A histidine sits among threonines and hydrophobic side chains on the strands that form this binding site. The target is a pyridoxamine 5'-phosphate oxidase family protein from Streptomycetaceae, and the binder is a helical minibinder of 77 residues. All structures and binding effects described here come from prediction, not measurement.

Target sequence: MTSTREPLTERECLQLLAGARVGRLVYTAAALPAVLPMRFSFDRPGGFLLLLPGPEDVAHAVDGTIVAFEAGEIDASDGSGWTVTVLGQAVVEPMSPSAREPAQPGADLRLRAECVTGHRILPSLLASP

Starting binder: SSEEERRRRELEEKAQQLLTVVQALAREAGIELSPEEKKLIFEFALSYLKKNGYSVESLIEFVREAEAMLEEIRKAQ

Co-folded model of the target and the binder:
Amino acid sequence: MTSTREPLTERECLQLLAGARVGRLVYTAAALPAVLPMRFSFDRPGGFLLLLPGPEDVAHAVDGTIVAFEAGEIDASDGSGWTVTVLGQAVVEPMSPSAREPAQPGADLRLRAECVTGHRILPSLLASP
Amino acid sequence: SSEEERRRRELEEKAQQLLTVVQALAREAGIELSPEEKKLIFEFALSYLKKNGYSVESLIEFVREAEAMLEEIRKAQ
Repeated sequence: MTSTREPLTERECLQLLAGARVGRLVYTAAALPAVLPMRFSFDRPGGFLLLLPGPEDVAHAVDGTIVAFEAGEIDASDGSGWTVTVLGQAVVEPMSPSAREPAQPGADLRLRAECVTGHRILPSLLASP
Repeated sequence: SSEEERRRRELEEKAQQLLTVVQALAREAGIELSPEEKKLIFEFALSYLKKNGYSVESLIEFVREAEAMLEEIRKAQ
């Protein structure tokens, strides 16, 4: 058994998510897996990811469904980094009328961070513990 | 009846969503799933949903079971 990865605790996963800005939504479309890169923010007090404006048809397709959202970083110099996956039900975010702008159509998605898993990716050979 | 067919289709769609989640977990862990393993996981997800329902609590337990299955698959590779 060879491991280049070590499991992260839930607390570590949430801390890493708080510092990240981009990830990938993994969802089901027409009975097939689909992937959509998205910007996001983590609302730490609320415990949810706000996935920033994407195609409106995707938002409607995933509303109320179970999805995965993956964030991570890889250091190109030694391959070290981390990956975190948030699993849960996607819900279309109701937009505040005062915050809406007619020239920017789209729908935000909310994903509650109740089921979180992740790994630290270890360096190739130079920093092996 | 057509109502029972509708409920069956909805359950299968939810099981496909759970399979998609397991595929994301496998990808994160570096595990490649065969078509036979995907079918087994889909059938497990269906059975799981029939017993436990479709909720966040059920998802948490499902993920624990799925991670154990993925570890067994990793050991066999």

Each round makes several swaps in the incumbent, the best binder so far, which stays in place unless beaten.

Does p.Gln16Ser/p.Ala24Tyr/p.Leu59Tyr gain or lose predicted affinity against the incumbent? It loses a great deal. Binder Gln16 rests on target Ala31, Ala24 grazes target Val26 and Ala68, and Leu59 covers target Ile66 and Gly88. The variant cannot be placed reliably, so its contacts are unknown, but the tyrosine rings may crowd the interface.

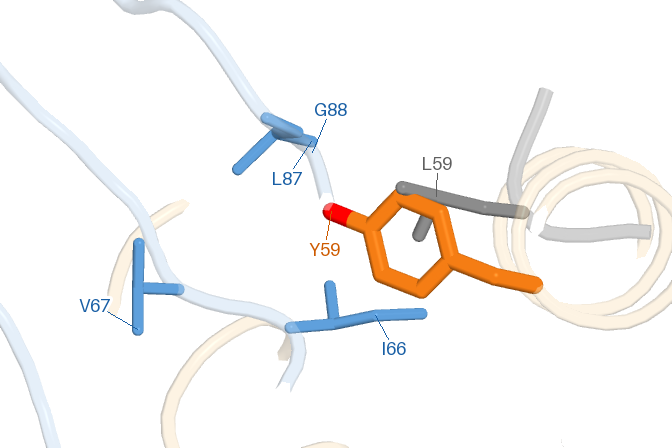
Binder p.Leu59Tyr near target Ile66, Leu87 and Gly88, with the old side chain gray, the new one orange and the target's residues blue. In every panel, a dashed line is a polar contact in that particular model; a bond that most other predictions lack is treated as absent in the text.

Is p.Thr20Asn/p.Arg27Gln/p.Tyr54Leu a predicted improvement on the incumbent? No, a long step backward. Binder Thr20 lies against target Val26 and Tyr27 and hydrogen-bonds to target Thr28, while the loop's Tyr54 bonds to the backbone of target Ile66. No dependable pose emerges. Losing threonine's methyl and tyrosine's hydroxyl may outweigh any relief from separating binder Arg27's charge from target Arg24.

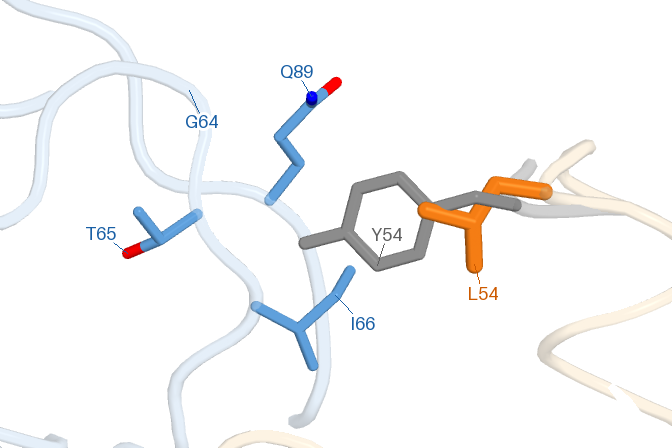
Binder p.Tyr54Leu, overlaid on the earlier pose, near target Thr65 and Ile66.

What does p.Glu28Asn/p.Val56Phe do to predicted affinity? It reduces it. Binder Glu28, on the first helix, meets target Thr83, Gly118 and His119, and Val56, on the third, meets target Glu114. One swap removes a charge and the other adds a ring, but with the pose uncertain, the contacts do not explain the loss.

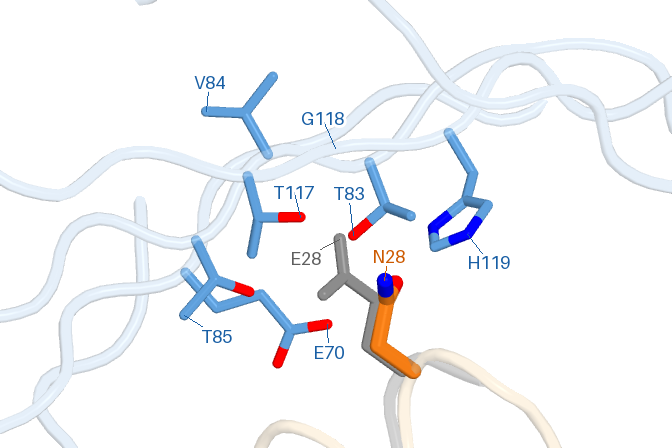
Binder p.Glu28Asn, overlaid on the earlier pose, near target Thr83, Thr85 and His119.

For modelled binding, is p.Thr20Asn/p.Ala29Lys/p.Glu43Asp an upgrade or a downgrade? A steep downgrade. Binder Ala29 skims target Arg5, so lysine could bring like charges together, while Glu43 has no lasting contact. The variant's placement is unclear. Both variants carrying Asn20 fare badly, suggesting that threonine better suits the patch around target Val26.

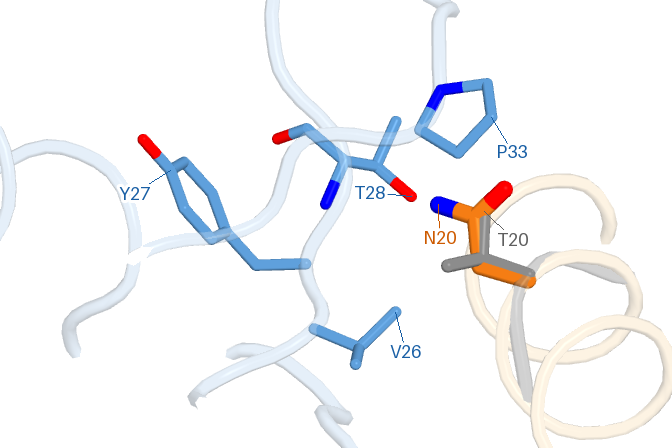
Binder p.Thr20Asn, overlaid on the earlier pose, near target Val26, Tyr27 and Thr28.

Is p.Glu28Asn/p.Glu37Asp/p.Glu67Gln expected to gain or lose affinity? It gains greatly and becomes the incumbent, with all three swaps carried forward. Where binder Glu28 only leaned on the target, Asn28 hydrogen-bonds to target Thr83, Thr85 and His119 and to the backbone of Thr83. Its own backbone bonds to target Arg5 and His119, and binder Arg27's backbone also reaches Arg5. Binder Asp37 stays clear of the target, and Gln67 still just brushes target Thr117.

A short amide that both donates and accepts hydrogen bonds plausibly suits this polar cluster. Yet Asn28 also appears in the losing pair with Phe56, so its companions matter and it cannot take sole credit.

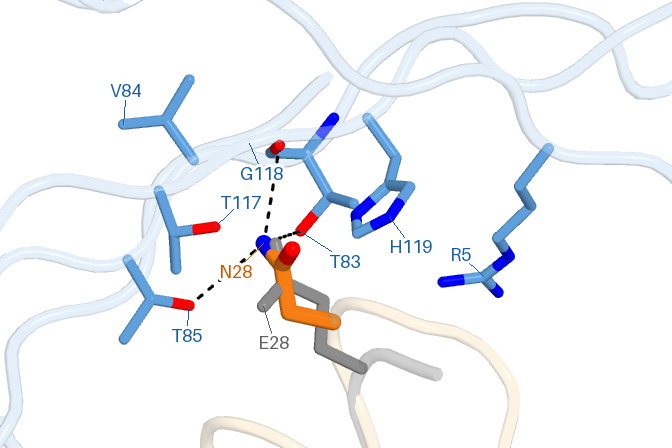
Binder p.Glu28Asn near target Arg5, Thr83, Thr85 and His119.

Does p.Leu25Ala/p.Ala29Leu/p.Tyr54Arg improve on the incumbent's predicted binding? No, it falls far behind. Binder Leu25 covers target Leu87, Ala29 lies at the edge of target Arg5 and His119, and Tyr54 holds target Ile66. The variant finds no trustworthy pose, perhaps because alanine leaves a hydrophobic gap while leucine crowds the polar cluster.

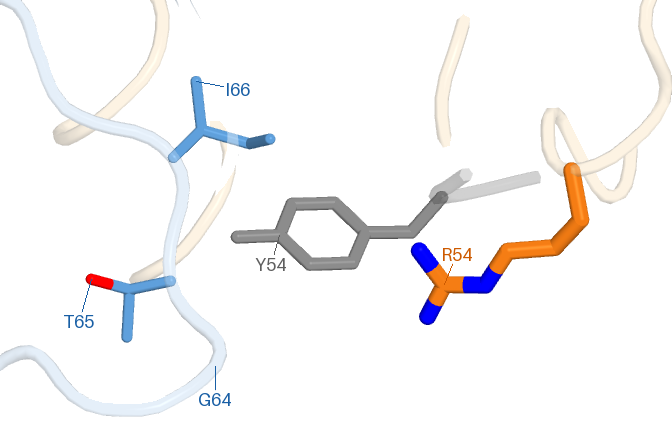
Binder p.Tyr54Arg, overlaid on the earlier pose, near target Gly64, Thr65 and Ile66.

How does p.Ala24Val/p.Leu25Trp/p.Arg27Lys affect computed affinity? It reduces it sharply. In the incumbent, binder Arg27 forms a salt bridge with target Glu70, and Ala24 sits just off target Ala68, Glu70 and Thr85. The new arrangement is unresolved. Lysine keeps the charge but has less reach, and tryptophan may be too large beside target Leu87.

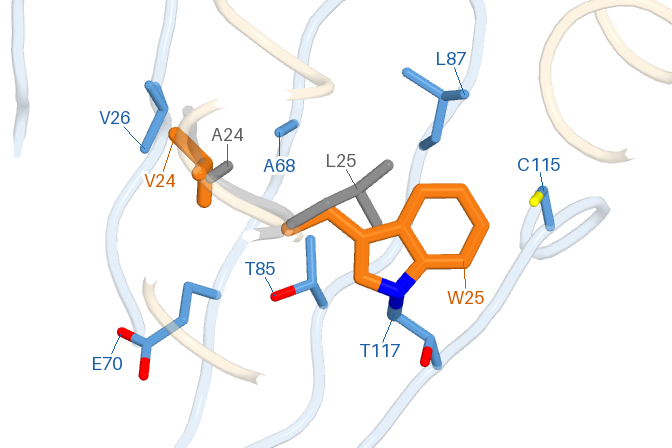
Binder p.Leu25Trp and p.Ala24Val near target Ala68, Thr85 and Leu87.

Is p.Gln17Phe/p.Ala24Tyr a predicted upgrade or downgrade? A severe downgrade. Binder Gln17 rests against target Thr65, and Ala24 faces the strands around target Ala68. No convincing complex forms in the model. Rings at both positions could prop the first helix away from the sheet.

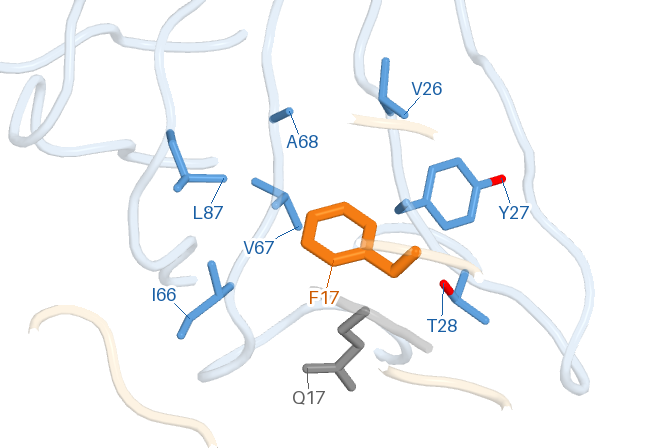
Binder p.Gln17Phe near target Val26, Thr28, Ile66 and Val67.

Does p.Gln17Leu/p.Leu25Gln/p.Val56Met gain or lose modelled affinity? It loses heavily. Binder Gln17 turns hydrophobic beside target Thr65, Leu25 turns polar beside target Leu87, and Val56, only lightly touching target Gln89 and Glu114, lengthens. The pose is doubtful, but the first two swaps plausibly mismatch their neighbours' polarity.

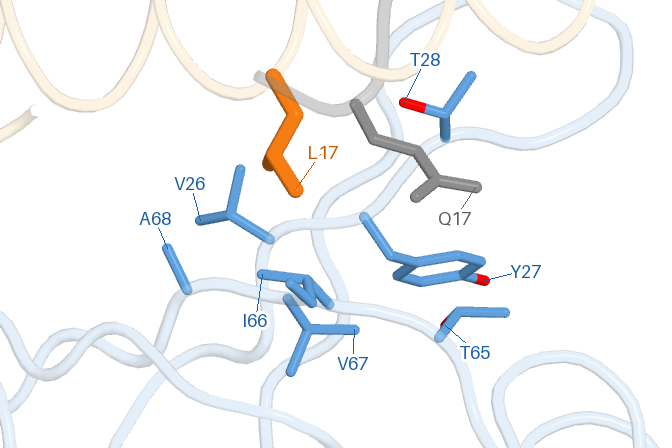
Binder p.Gln17Leu near target Thr28, Thr65 and Ile66.

Would p.Gln16Ala/p.Ala24Met/p.Leu59Ile be a predicted improvement? No, a major step backward. Binder Gln16 lies on target Thr28 and Ala31, which alanine may not reach, and Leu59 lies on target Ile66 and Gly88. Although no firm pose is available, another loss with a larger residue at binder position 24 suggests that space there is tight.

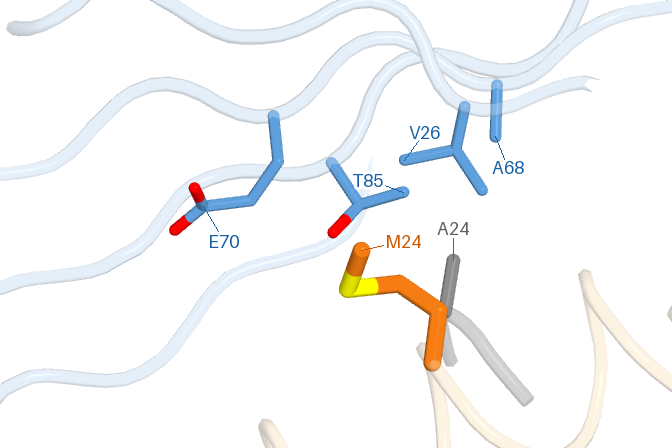
Binder p.Ala24Met near target Val26, Ala68, Glu70 and Thr85.

What is p.Thr20Tyr/p.Arg27His/p.Asn28Leu expected to do to affinity? Reduce it greatly. These binder positions bond to target Thr28, Glu70 and the His119 cluster, respectively. The variant cannot be confidently located. Tyrosine is much bulkier than threonine, histidine is short and mostly neutral, and leucine's side chain cannot hydrogen-bond, so any could contribute.

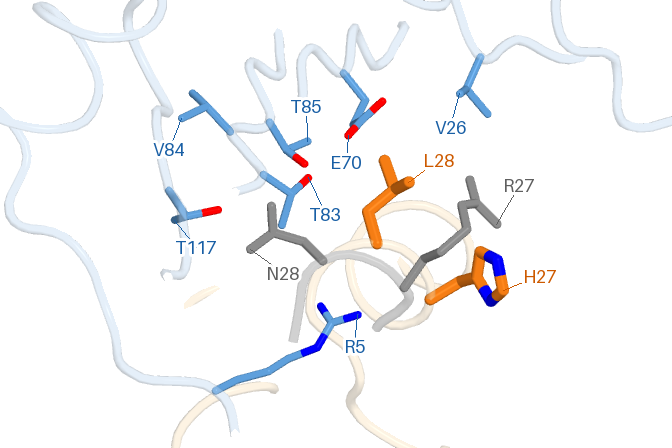
Binder p.Asn28Leu and p.Arg27His near target Arg5, Glu70, Thr83 and Thr85.

For computed binding, is p.Leu25Tyr/p.Asn28Asp an upgrade or a downgrade? A large downgrade. Aspartate has the shape of binder Asn28 but lacks its side-chain donor, which the backbone of target Thr83 probably needs. Tyrosine may also fit target Leu87 less well than binder Leu25 does. An unsettled pose leaves both explanations open.

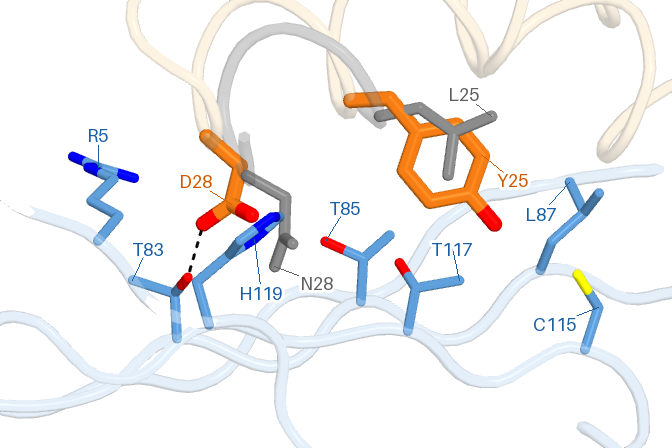
Binder p.Asn28Asp and p.Leu25Tyr near target Thr83, Thr85, Leu87 and His119.

Does p.Val21Leu/p.Asn28Glu/p.Ala29Lys gain or lose predicted affinity? It loses by a wide margin. Binder Val21 nestles against target Ile66, Val67 and Leu87, where leucine may be too long. No clear pose results. Restoring binder Glu28 probably undoes the asparagine's hydrogen bonds, and Lys29 again risks repelling target Arg5.

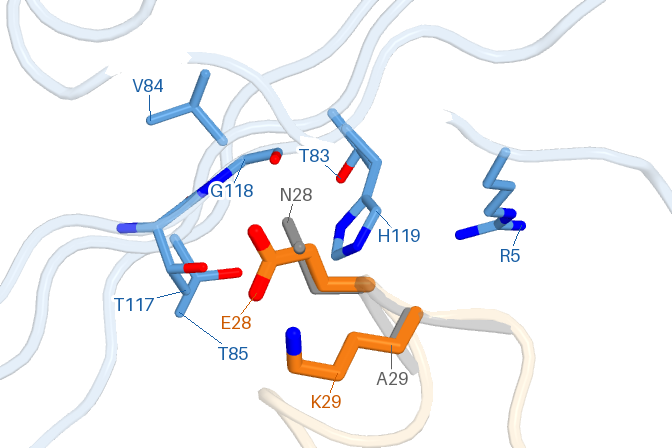
Binder p.Asn28Glu and p.Ala29Lys, overlaid on the earlier pose, near target Arg5, Thr83 and His119.

Is p.Val56Phe/p.Leu59Gln predicted to improve on the incumbent? Yes, an improvement, and both swaps are kept. Binder Val56 hardly reaches target Gln89 and Glu114, whereas Phe56 spreads over both, plus target Ile66 and Gly88. Binder Gln59 keeps Leu59's contact with Ile66 but gives up Gly88. Elsewhere, binder Val21 gains target Ala68, and Tyr54 lets go of Ile66 altogether.

A flat ring suits the open surface over a glycine. Since Phe56 loses in the earlier pairing that retains Leu59, it may need the room that the more flexible glutamine leaves, though those designs also differ elsewhere.

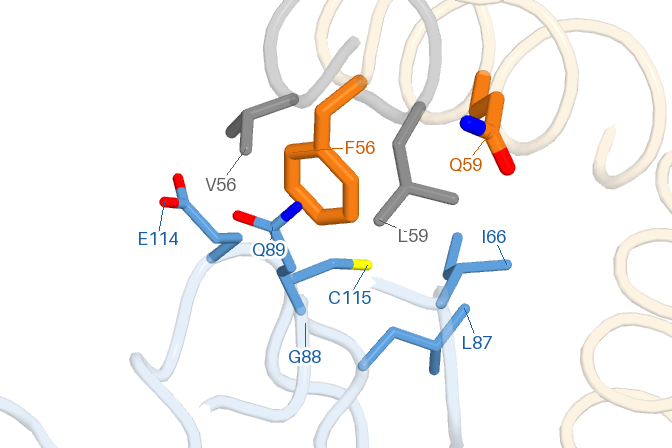
Binder p.Val56Phe and p.Leu59Gln near target Ile66, Gly88, Gln89 and Glu114.

What does p.Ala29Gly/p.Leu46Gln/p.Ala68Lys do to modelled affinity? It raises it, and all three swaps join the incumbent. Binder Gly29 skims target Arg5 and His119 just as alanine does, and positions 46 and 68 have no stable target contact before or after. The contacts do not account for this gain.

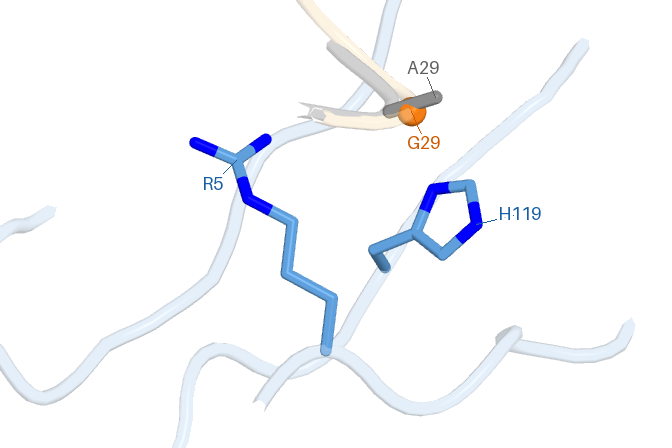
Binder p.Ala29Gly near target Arg5 and His119.

Is p.Gln17Phe/p.Arg27Lys an expected upgrade or downgrade? A deep downgrade. Binder Gln17 now touches target Thr28 as well as Thr65, and Arg27 still pairs with target Glu70. The variant's position is indeterminate. A ring may sit poorly between the threonines, or lysine may bridge less well than arginine.

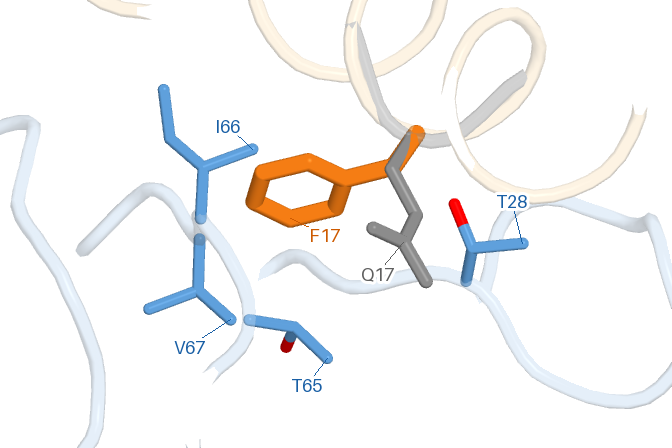
Binder p.Gln17Phe, overlaid on the earlier pose, near target Thr28 and Thr65.

Is p.Gln17Arg/p.Gly29Leu/p.Phe56Asp computed to gain or lose affinity? It loses a lot. Aspartate removes binder Phe56's broad cover of target Ile66 and Gly88 and puts a negative charge near target Glu114. Binder Arg17 adds bulk by the target's threonines, as Leu29 does by its Arg5. Without a credible pose, these remain possible causes.

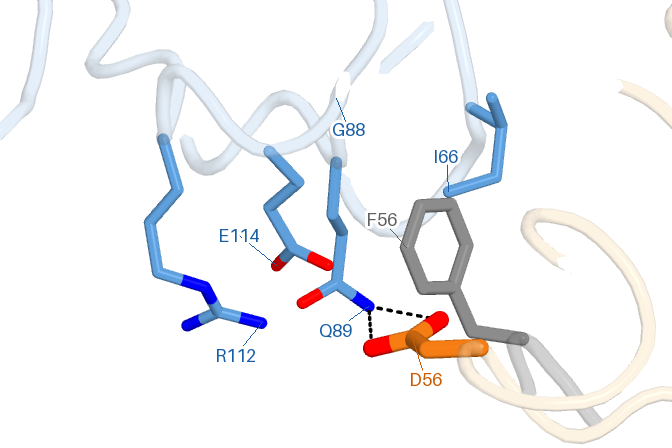
Binder p.Phe56Asp near target Ile66, Gly88, Gln89 and Glu114.

Does p.Ala24Gly/p.Gly30Ser/p.Val63Ser promise better predicted binding? No, far worse. Binder Val63 sits on target Leu87, Ala24 lightly meets the sheet around target Ala68, and the loop's Gly30 grazes target Arg5. The variant has no secure pose. Ser63 gives up hydrophobic surface, Gly24 may loosen the helix, and Ser30 may strain the turn.

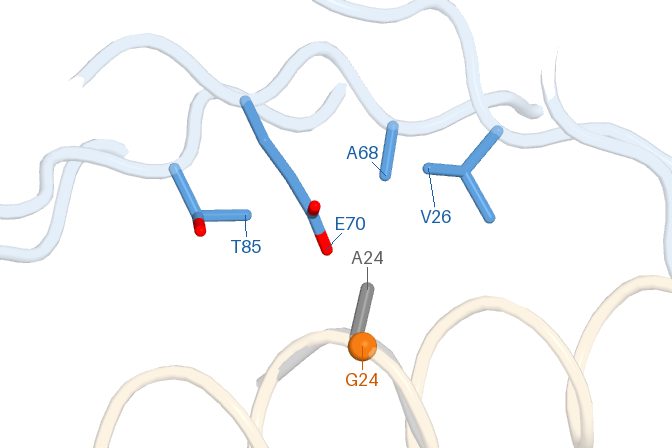
Binder p.Ala24Gly, overlaid on the earlier pose, near target Val26, Ala68, Glu70 and Thr85.

The best design overall carries p.Glu28Asn/p.Ala29Gly/p.Glu37Asp/p.Leu46Gln/p.Val56Phe/p.Leu59Gln/p.Glu67Gln/p.Ala68Lys. It has a confidently modelled interface and is predicted to bind far better than the start.

Its sequence: SSEEERRRRELEEKAQQLLTVVQALARNGGIELSPEDKKLIFEFAQSYLKKNGYSFESQIEFVREAQKMLEEIRKAQ

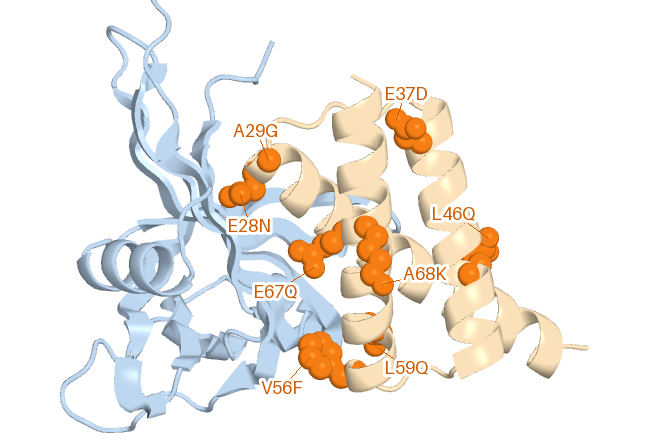
The whole final complex, with the target pale blue, the binder pale orange and side chains that differ from the start as orange spheres.

The predictions favor a hydrophobic centre with closely matched polar edges, though no swap is tested alone. Binder Leu18, Val21, Leu25 and Val63 supply medium-sized aliphatic side chains to the target patch around Ile66 and Leu87. An aromatic Phe56, accompanied by Gln59, extends that cover across target Gly88 toward Gln89 and Glu114.

At the edges, the models favor a short, neutral amide at binder position 28 for target Thr83, Thr85 and His119, arginine at 27 for target Glu70, and threonine at 20 and glutamines at 16 and 17 around target Thr28. They favor alanine at binder position 24 and glycine at 29. The changes to avoid, on these predictions, are added bulk at binder positions 17, 24 and 29, an acid or hydrophobic side chain at 28, a negative charge at 56, and small, polar or oversized replacements facing target Leu87.